The target is a glutathione S-transferase from a Gammaproteobacteria bacterium, possibly just one domain: MTILYGNGQSRSFRALWALEEANMRYEYKHVDLGLGGEGSAPDKKYLSLNSQGKVPVLTDGDLVLTESAAILNYIAALKPSSHLVPENDPALRARYDQISFFVLSELEQPLWTSGKHRFALPEKVRVLAVLDTAHWDLARQ

The starting design is a 63-residue minibinder: MEEFRERFRKFKEKVREIKKRGEKDIFKIIKEIALEIFEDGEYSDFFNFFALARYIIKEFLLN

The site is mostly helical. Binder helix 1 lies against target F13, L16 and W17, helix 2 runs from target I99 toward L138, and helix 3 stretches from target W112 and F119 to L92. All structures and binding outcomes here are computed, and none has been measured. Each mutant is built on and compared with the reference, meaning the best design so far.

What F27H+L61F does to predicted binding is essentially nothing, so the starting design remains the reference. H27 keeps target F102 but loses Q98 and I99, while F61 adds target I99 to the leucine's contacts. The changes may offset each other.

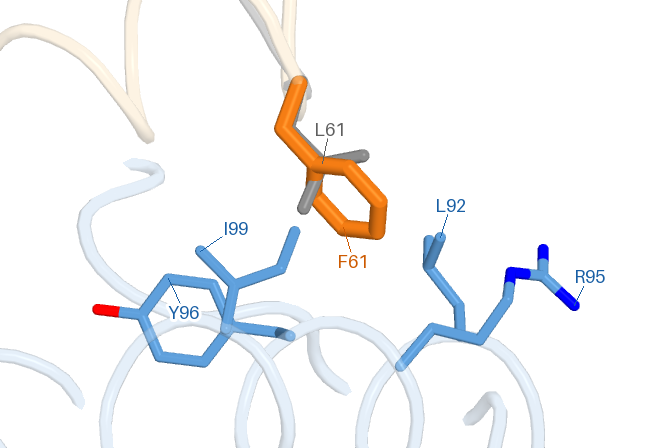
L61F beside target L92, R95, Y96 and I99, with the old side chain gray, the new one orange and target residues blue. Only one of the repeated predictions is pictured each time, with dashes for its possible hydrogen bonds; only those that persist from model to model count as bonds in the text.

Modelled binding after E39L+F47L remains comparable, and neither substitution is kept. Position 39 only grazes target H135 either way. L47 reproduces the phenylalanine's contacts with target Q9, S10, R11 and W112, suggesting that a ring is optional here.

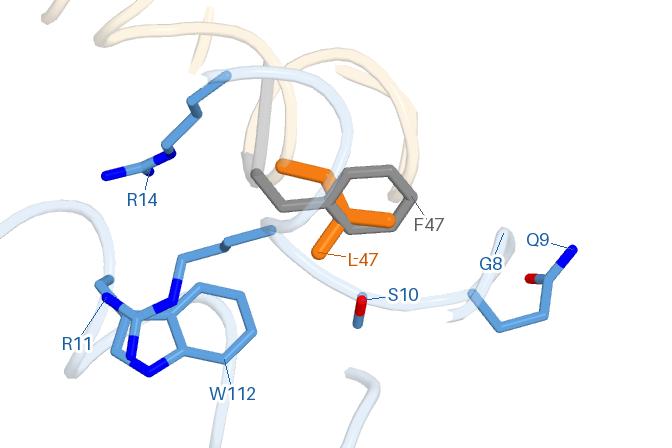
F47L among target Q9, S10, R11, R14 and W112.

F46Y+F50Y is expected to strengthen the complex, and becomes the reference. Y46 still rests on target L111, W112, G115 and F119, and adds a hydrogen bond to target R118. Y50 keeps target R14, A69, V103 and L104 and also reaches L72. Tyrosine plausibly suits these partly polar surroundings by adding a hydroxyl without giving up the ring, though this pair cannot show which substitution helps.

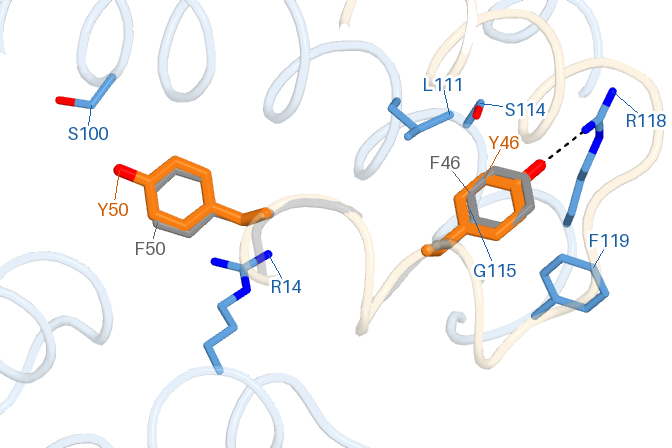
F46Y+F50Y with target R14, S100, L111, R118 and F119.

Following A34I+I57M, the complex shows impaired predicted binding, and the reference stands. I34 presses against target L107, L111 and L138, but binder I30 and K31 lose target L107. M57 keeps the isoleucine's partners. The extra bulk at 34 may displace its neighbors, or the flexible methionine may fit less well.

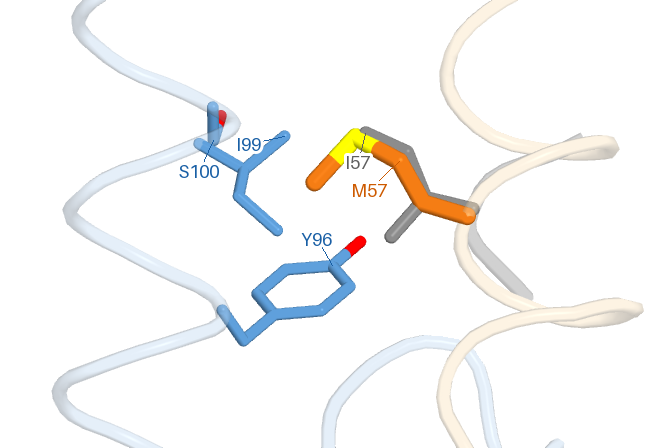
I57M against target Y96, I99 and S100.

Compared with the reference, I30L+Y50F shows a computed loss of affinity and is dropped. L30 loses target L107, and F50, lacking the hydroxyl, loses target L72. Both substitutions are conservative, and either could be responsible.

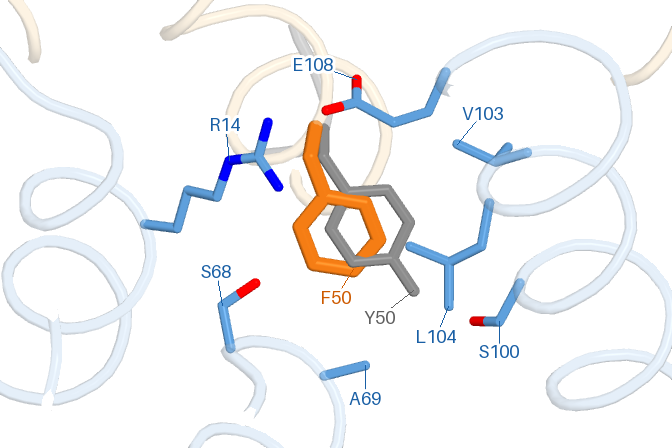
Y50F surrounded by target R14, A69, S100, V103 and L104.

The predicted effect of F8I+S44E+F47H+N48H is to improve binding, and all four enter the reference. I8 keeps target F13 and W17 but leaves E20, while nearby binder K12 gains a salt bridge to target E21. E44 picks up target Q9. H47 gives up that contact, keeps target S10, R11 and W112, and makes a backbone hydrogen bond to target R14. H48 stays on target F13. Polar side chains may suit the polar patch around target Q9, but no single substitution can take the credit.

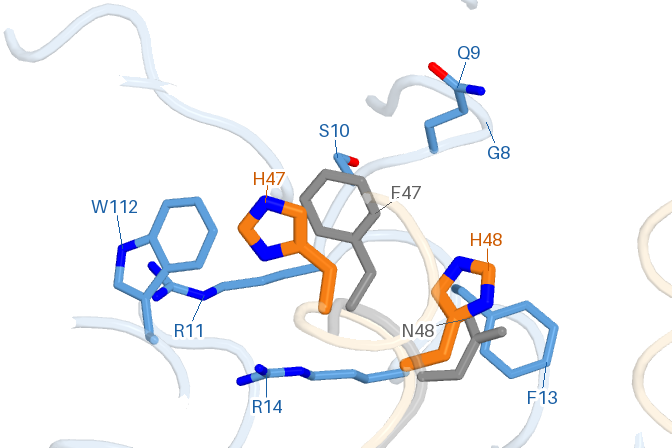
F47H+N48H near target S10, R11, F13, R14 and W112.

Modelled binding after A53R+L61F deteriorates sharply, so the pair is discarded. A53 only brushed target V103, whereas R53 hydrogen-bonds to target S100 and brings a positive charge close to target R14. F61 loses target Y96. Since L61F was tolerated in an earlier pair, repulsion or crowding from the arginine is the likelier cause.

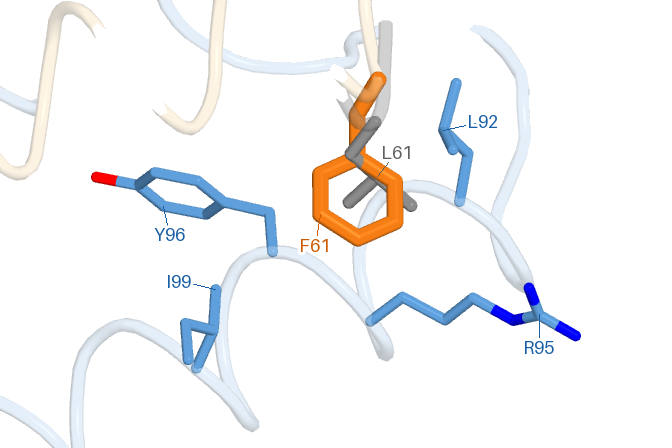
L61F with target L92, R95, Y96 and I99.

L61E+L62K is expected to weaken the complex and is not kept. The leucines at the end of helix 3 covered target V85, P86, L92, R95 and Y96. E61 merely skims target I99, and K62 finds no steady partner. Charged side chains seem poorly matched to this largely hydrophobic patch.

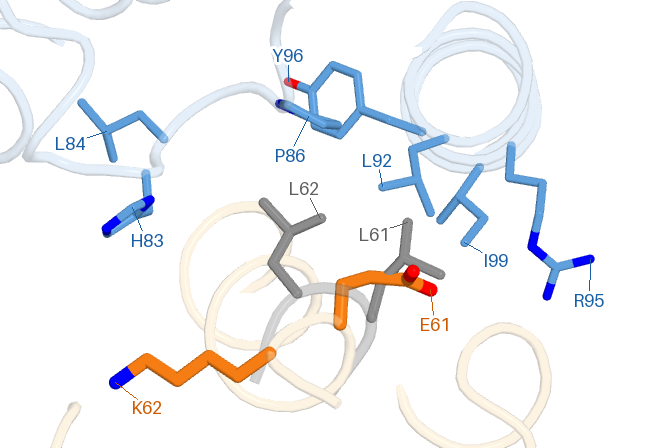
L61E+L62K near target P86, L92, R95, Y96 and I99.

Following K31I+L35V+Y43Q+F49L, predicted binding is severely impaired, and the reference stays. I31 gains target F102 but loses the lysine's hydrogen bond to the target A139 backbone. V35 keeps target L138, Q43 loses target W112, and L49 loses target E108. Several small losses may be adding up.

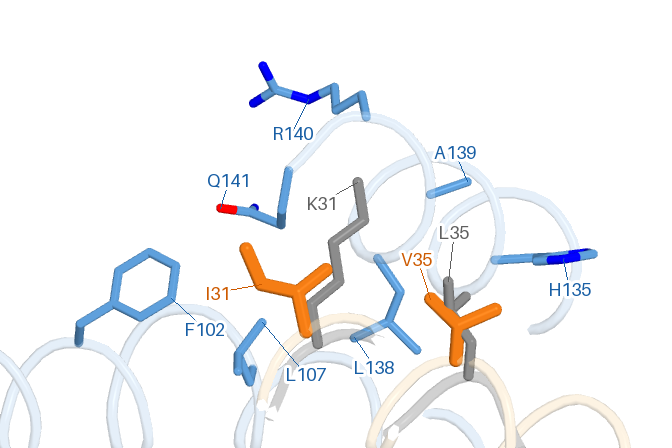
K31I+L35V beside target F102, L107, L138, A139 and Q141.

Against the reference, F4M+K31Y+E44Y+I57V shows a loss of modelled affinity and is set aside. M4 adds target G8, and Y44 stays on target Q9. Y31 hydrogen-bonds to the backbone of target L138 and A139 but leaves L107, as does binder I30. The shorter V57 loses target S100. The extra hydrogen bond apparently cannot make up for the lost packing.

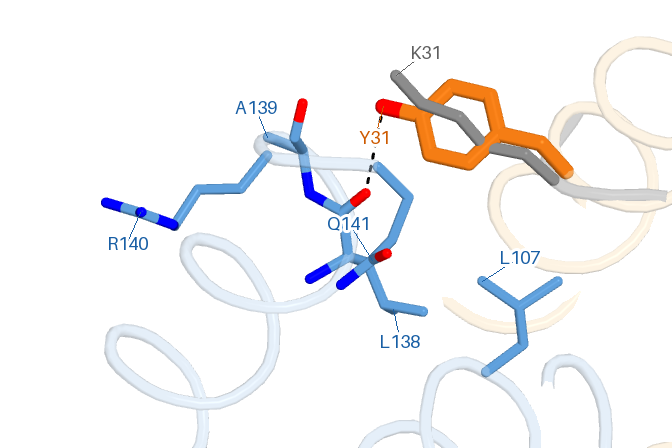
K31Y with target L107, L138, A139 and Q141.

I30L+Y43L does essentially nothing to predicted binding and is not adopted. L43 retains target W112 and F119, while L30 loosens its hold on target V103 and L107. Tolerance of I30L here points to Y50F as the likelier problem in I30L+Y50F, although the backgrounds differ.

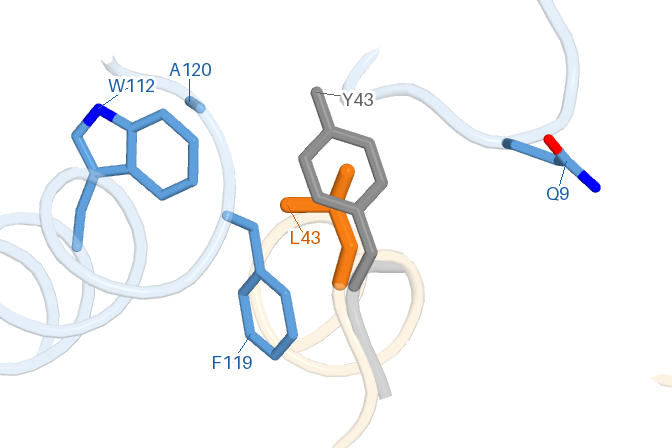
Y43L beside target W112, F119 and A120.

Computed binding after M1F+L35G+Y46E+R54T deteriorates greatly, and the mutant is rejected. F1 gains target L16 and Y28, but G35 nearly lets go of target L138. E46 keeps only target L111, losing both aromatic partners and the R118 hydrogen bond. T54 touches target W17 and L72 without the arginine's hydrogen bonds to target N73 and Y96. Stripping several anchors together probably explains the size of the drop.

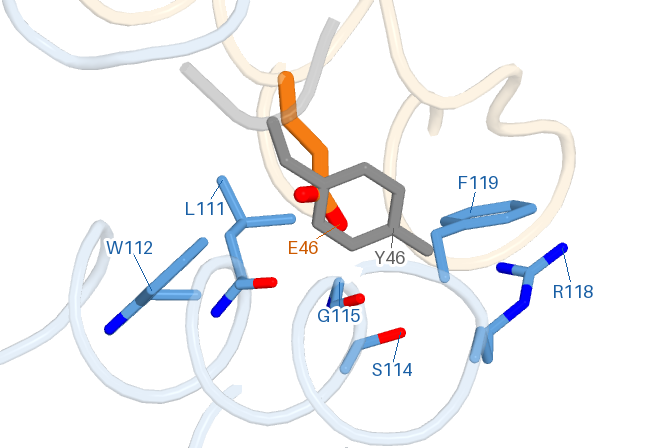
Y46E among target L111, W112, G115, R118 and F119.

E2R+L52V is expected to leave binding about where it was, so the reference holds. Position 2 has no steady target contact with either charge, and position 52 only grazes target W17 at either size.

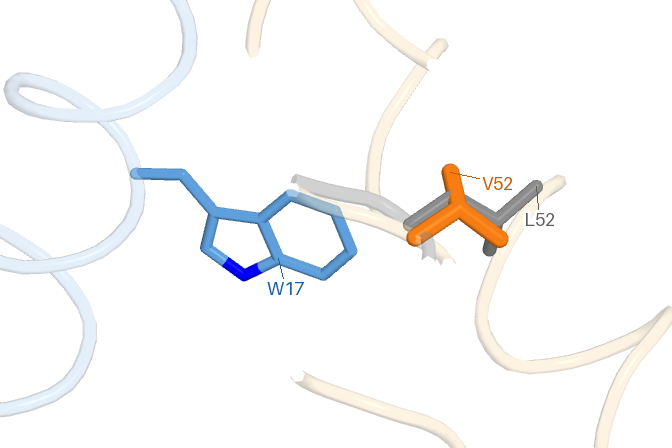
L52V next to target W17.

Following M1F+I8L+K12F+F38M, the complex shows much weaker predicted binding, and nothing carries forward. F1 again reaches target L16 and Y28, and M38 adds target L111 and A134. However, L8 slips away from target F13 and W17, and F12 loses target W17 and the E21 salt bridge. Binder R5 also loses its bridge to target E20, so a loosened helix 1 may outweigh the gains.

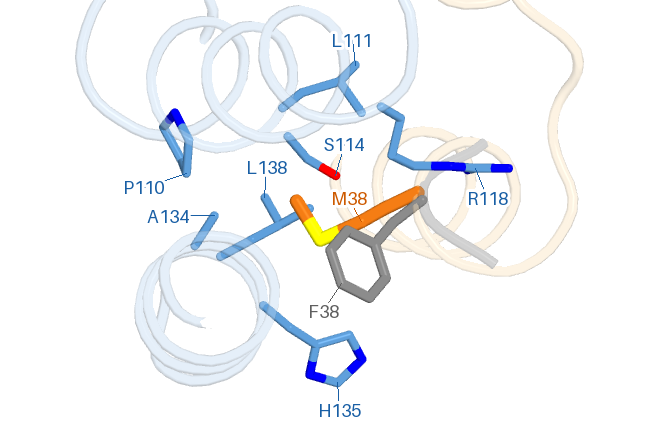
F38M with target L111, S114, R118, A134, H135 and L138.

Relative to the reference, E44N+H48Q+R54P+Y55D shows lower computed affinity and is dropped. N44 leaves target Q9, and Q48 hardly reaches target F13. P54 forfeits the hydrogen bonds to target N73 and Y96, and proline may also distort helix 3. D55 still meets target W17 but puts a negative charge near target E21.

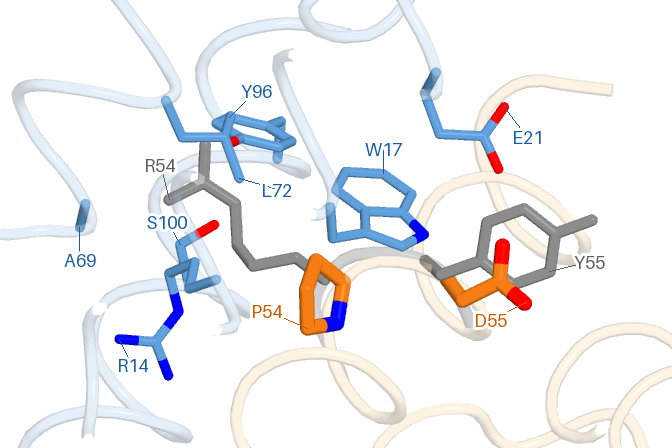
R54P+Y55D near target W17, E21, L72 and Y96.

F11Y+F38E makes essentially no difference to predicted binding and is not retained. Y11 keeps target F13 and W17. E38 loses target S114, but keeps L138 and the backbone hydrogen bond to R118, and adds a hydrogen bond to target H135. That polar contact may compensate for the missing ring.

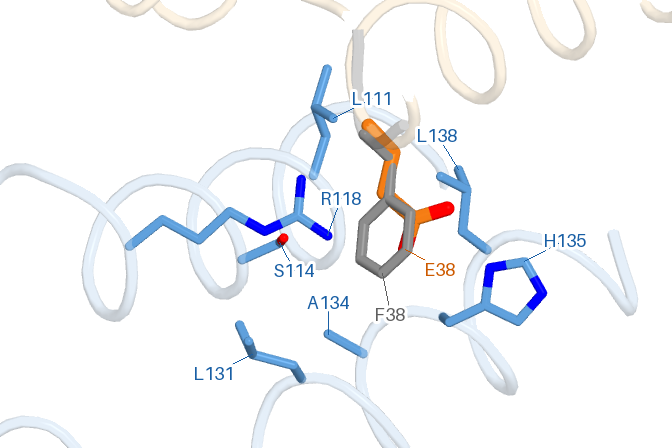
F38E beside target S114, R118, H135 and L138.

Modelled binding after K12E+Y46M+L52I+L61F deteriorates, leaving the reference in place. E12 loses the salt bridge to target E21. M46 keeps target L111 and F119 but loses W112, G115 and the R118 hydrogen bond. Neither I52 nor F61 makes steady contact. The losses at 12 and 46 echo earlier mutants, though neither is isolated.

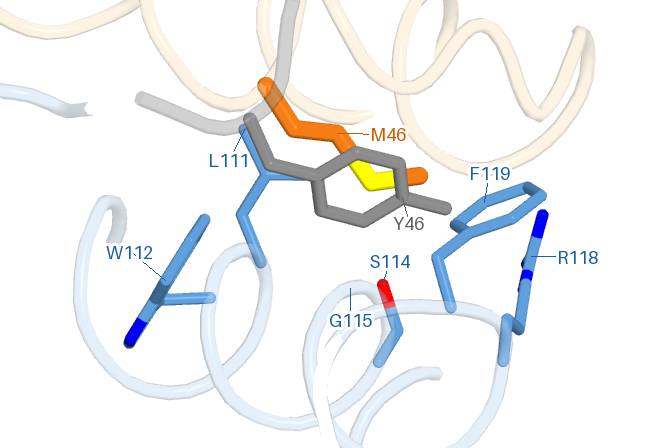
Y46M among target L111, W112, G115, R118 and F119.

K14R+R16E is expected to leave affinity roughly unchanged and is not taken up. Neither of these binder positions in helix 1 steadily touches the target, before or after.

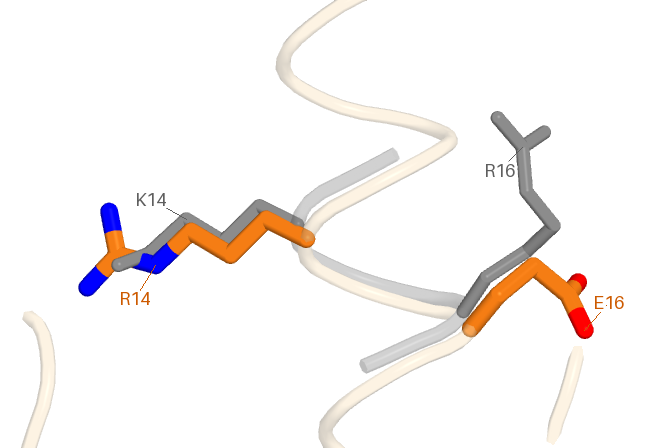
K14R+R16E on the binder, with no target residue close enough to draw.

Following R7L+Y43L, predicted binding is about the same, and so the reference remains. L7 lies against target F13 as the arginine did, and L43 again holds target W112 and F119. Nonpolar contact seems sufficient at both positions.

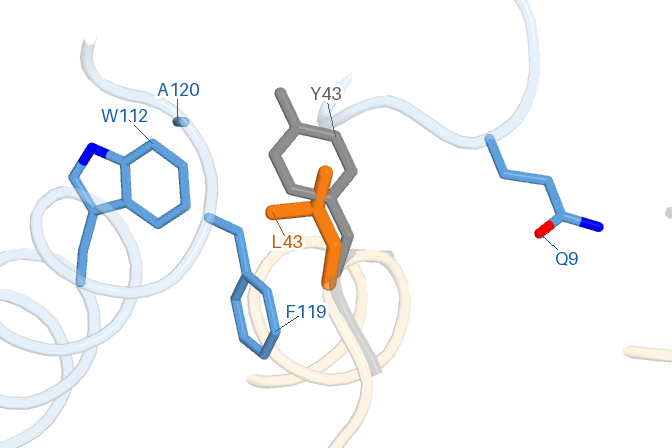
Y43L with target Q9, W112, F119 and A120.

The best design overall carries F8I+S44E+F46Y+F47H+N48H+F50Y. It is predicted to bind far better than the start, and its interface is confidently modelled: MEEFRERIRKFKEKVREIKKRGEKDIFKIIKEIALEIFEDGEYEDYHHFYALARYIIKEFLLN

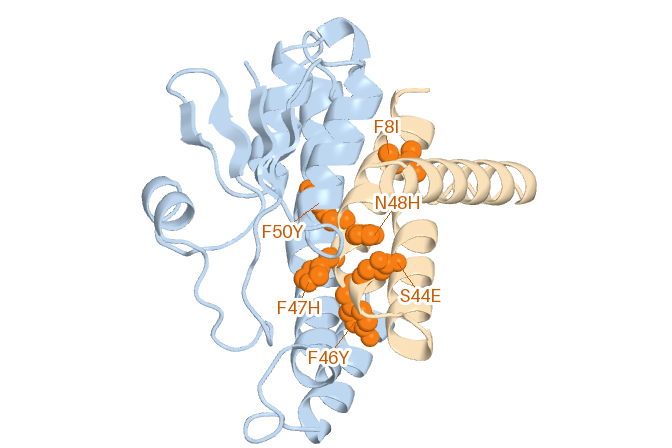
The final complex, with the target pale blue, the binder pale orange and side chains that differ from the start as orange spheres.

For this target, the predictions favor hydrophobic coverage with well-placed polar groups, although every mutant combines substitutions, so individual roles are inferred. On binder helix 3, that means tyrosines at 46 and 50, an arginine at 54 to reach target N73 and Y96, and leucines at 61 and 62. Polar residues at binder 44, 47 and 48 fit around target Q9 to R14. On helix 1, they favor I8 against target F13 and W17, with positive charges at 5 and 12 facing target E20 and E21. On helix 2, K31 offers both contact with target L107 and a hydrogen bond to the target backbone.

Binder positions 2, 14 and 16 look permissive, and 7 and 43 accept leucine. The predictions argue against arginine at 53, acid at 12 or 55, charges at 61 and 62, proline at 54, loss of the ring at 46 and, more tentatively, extra bulk at 34.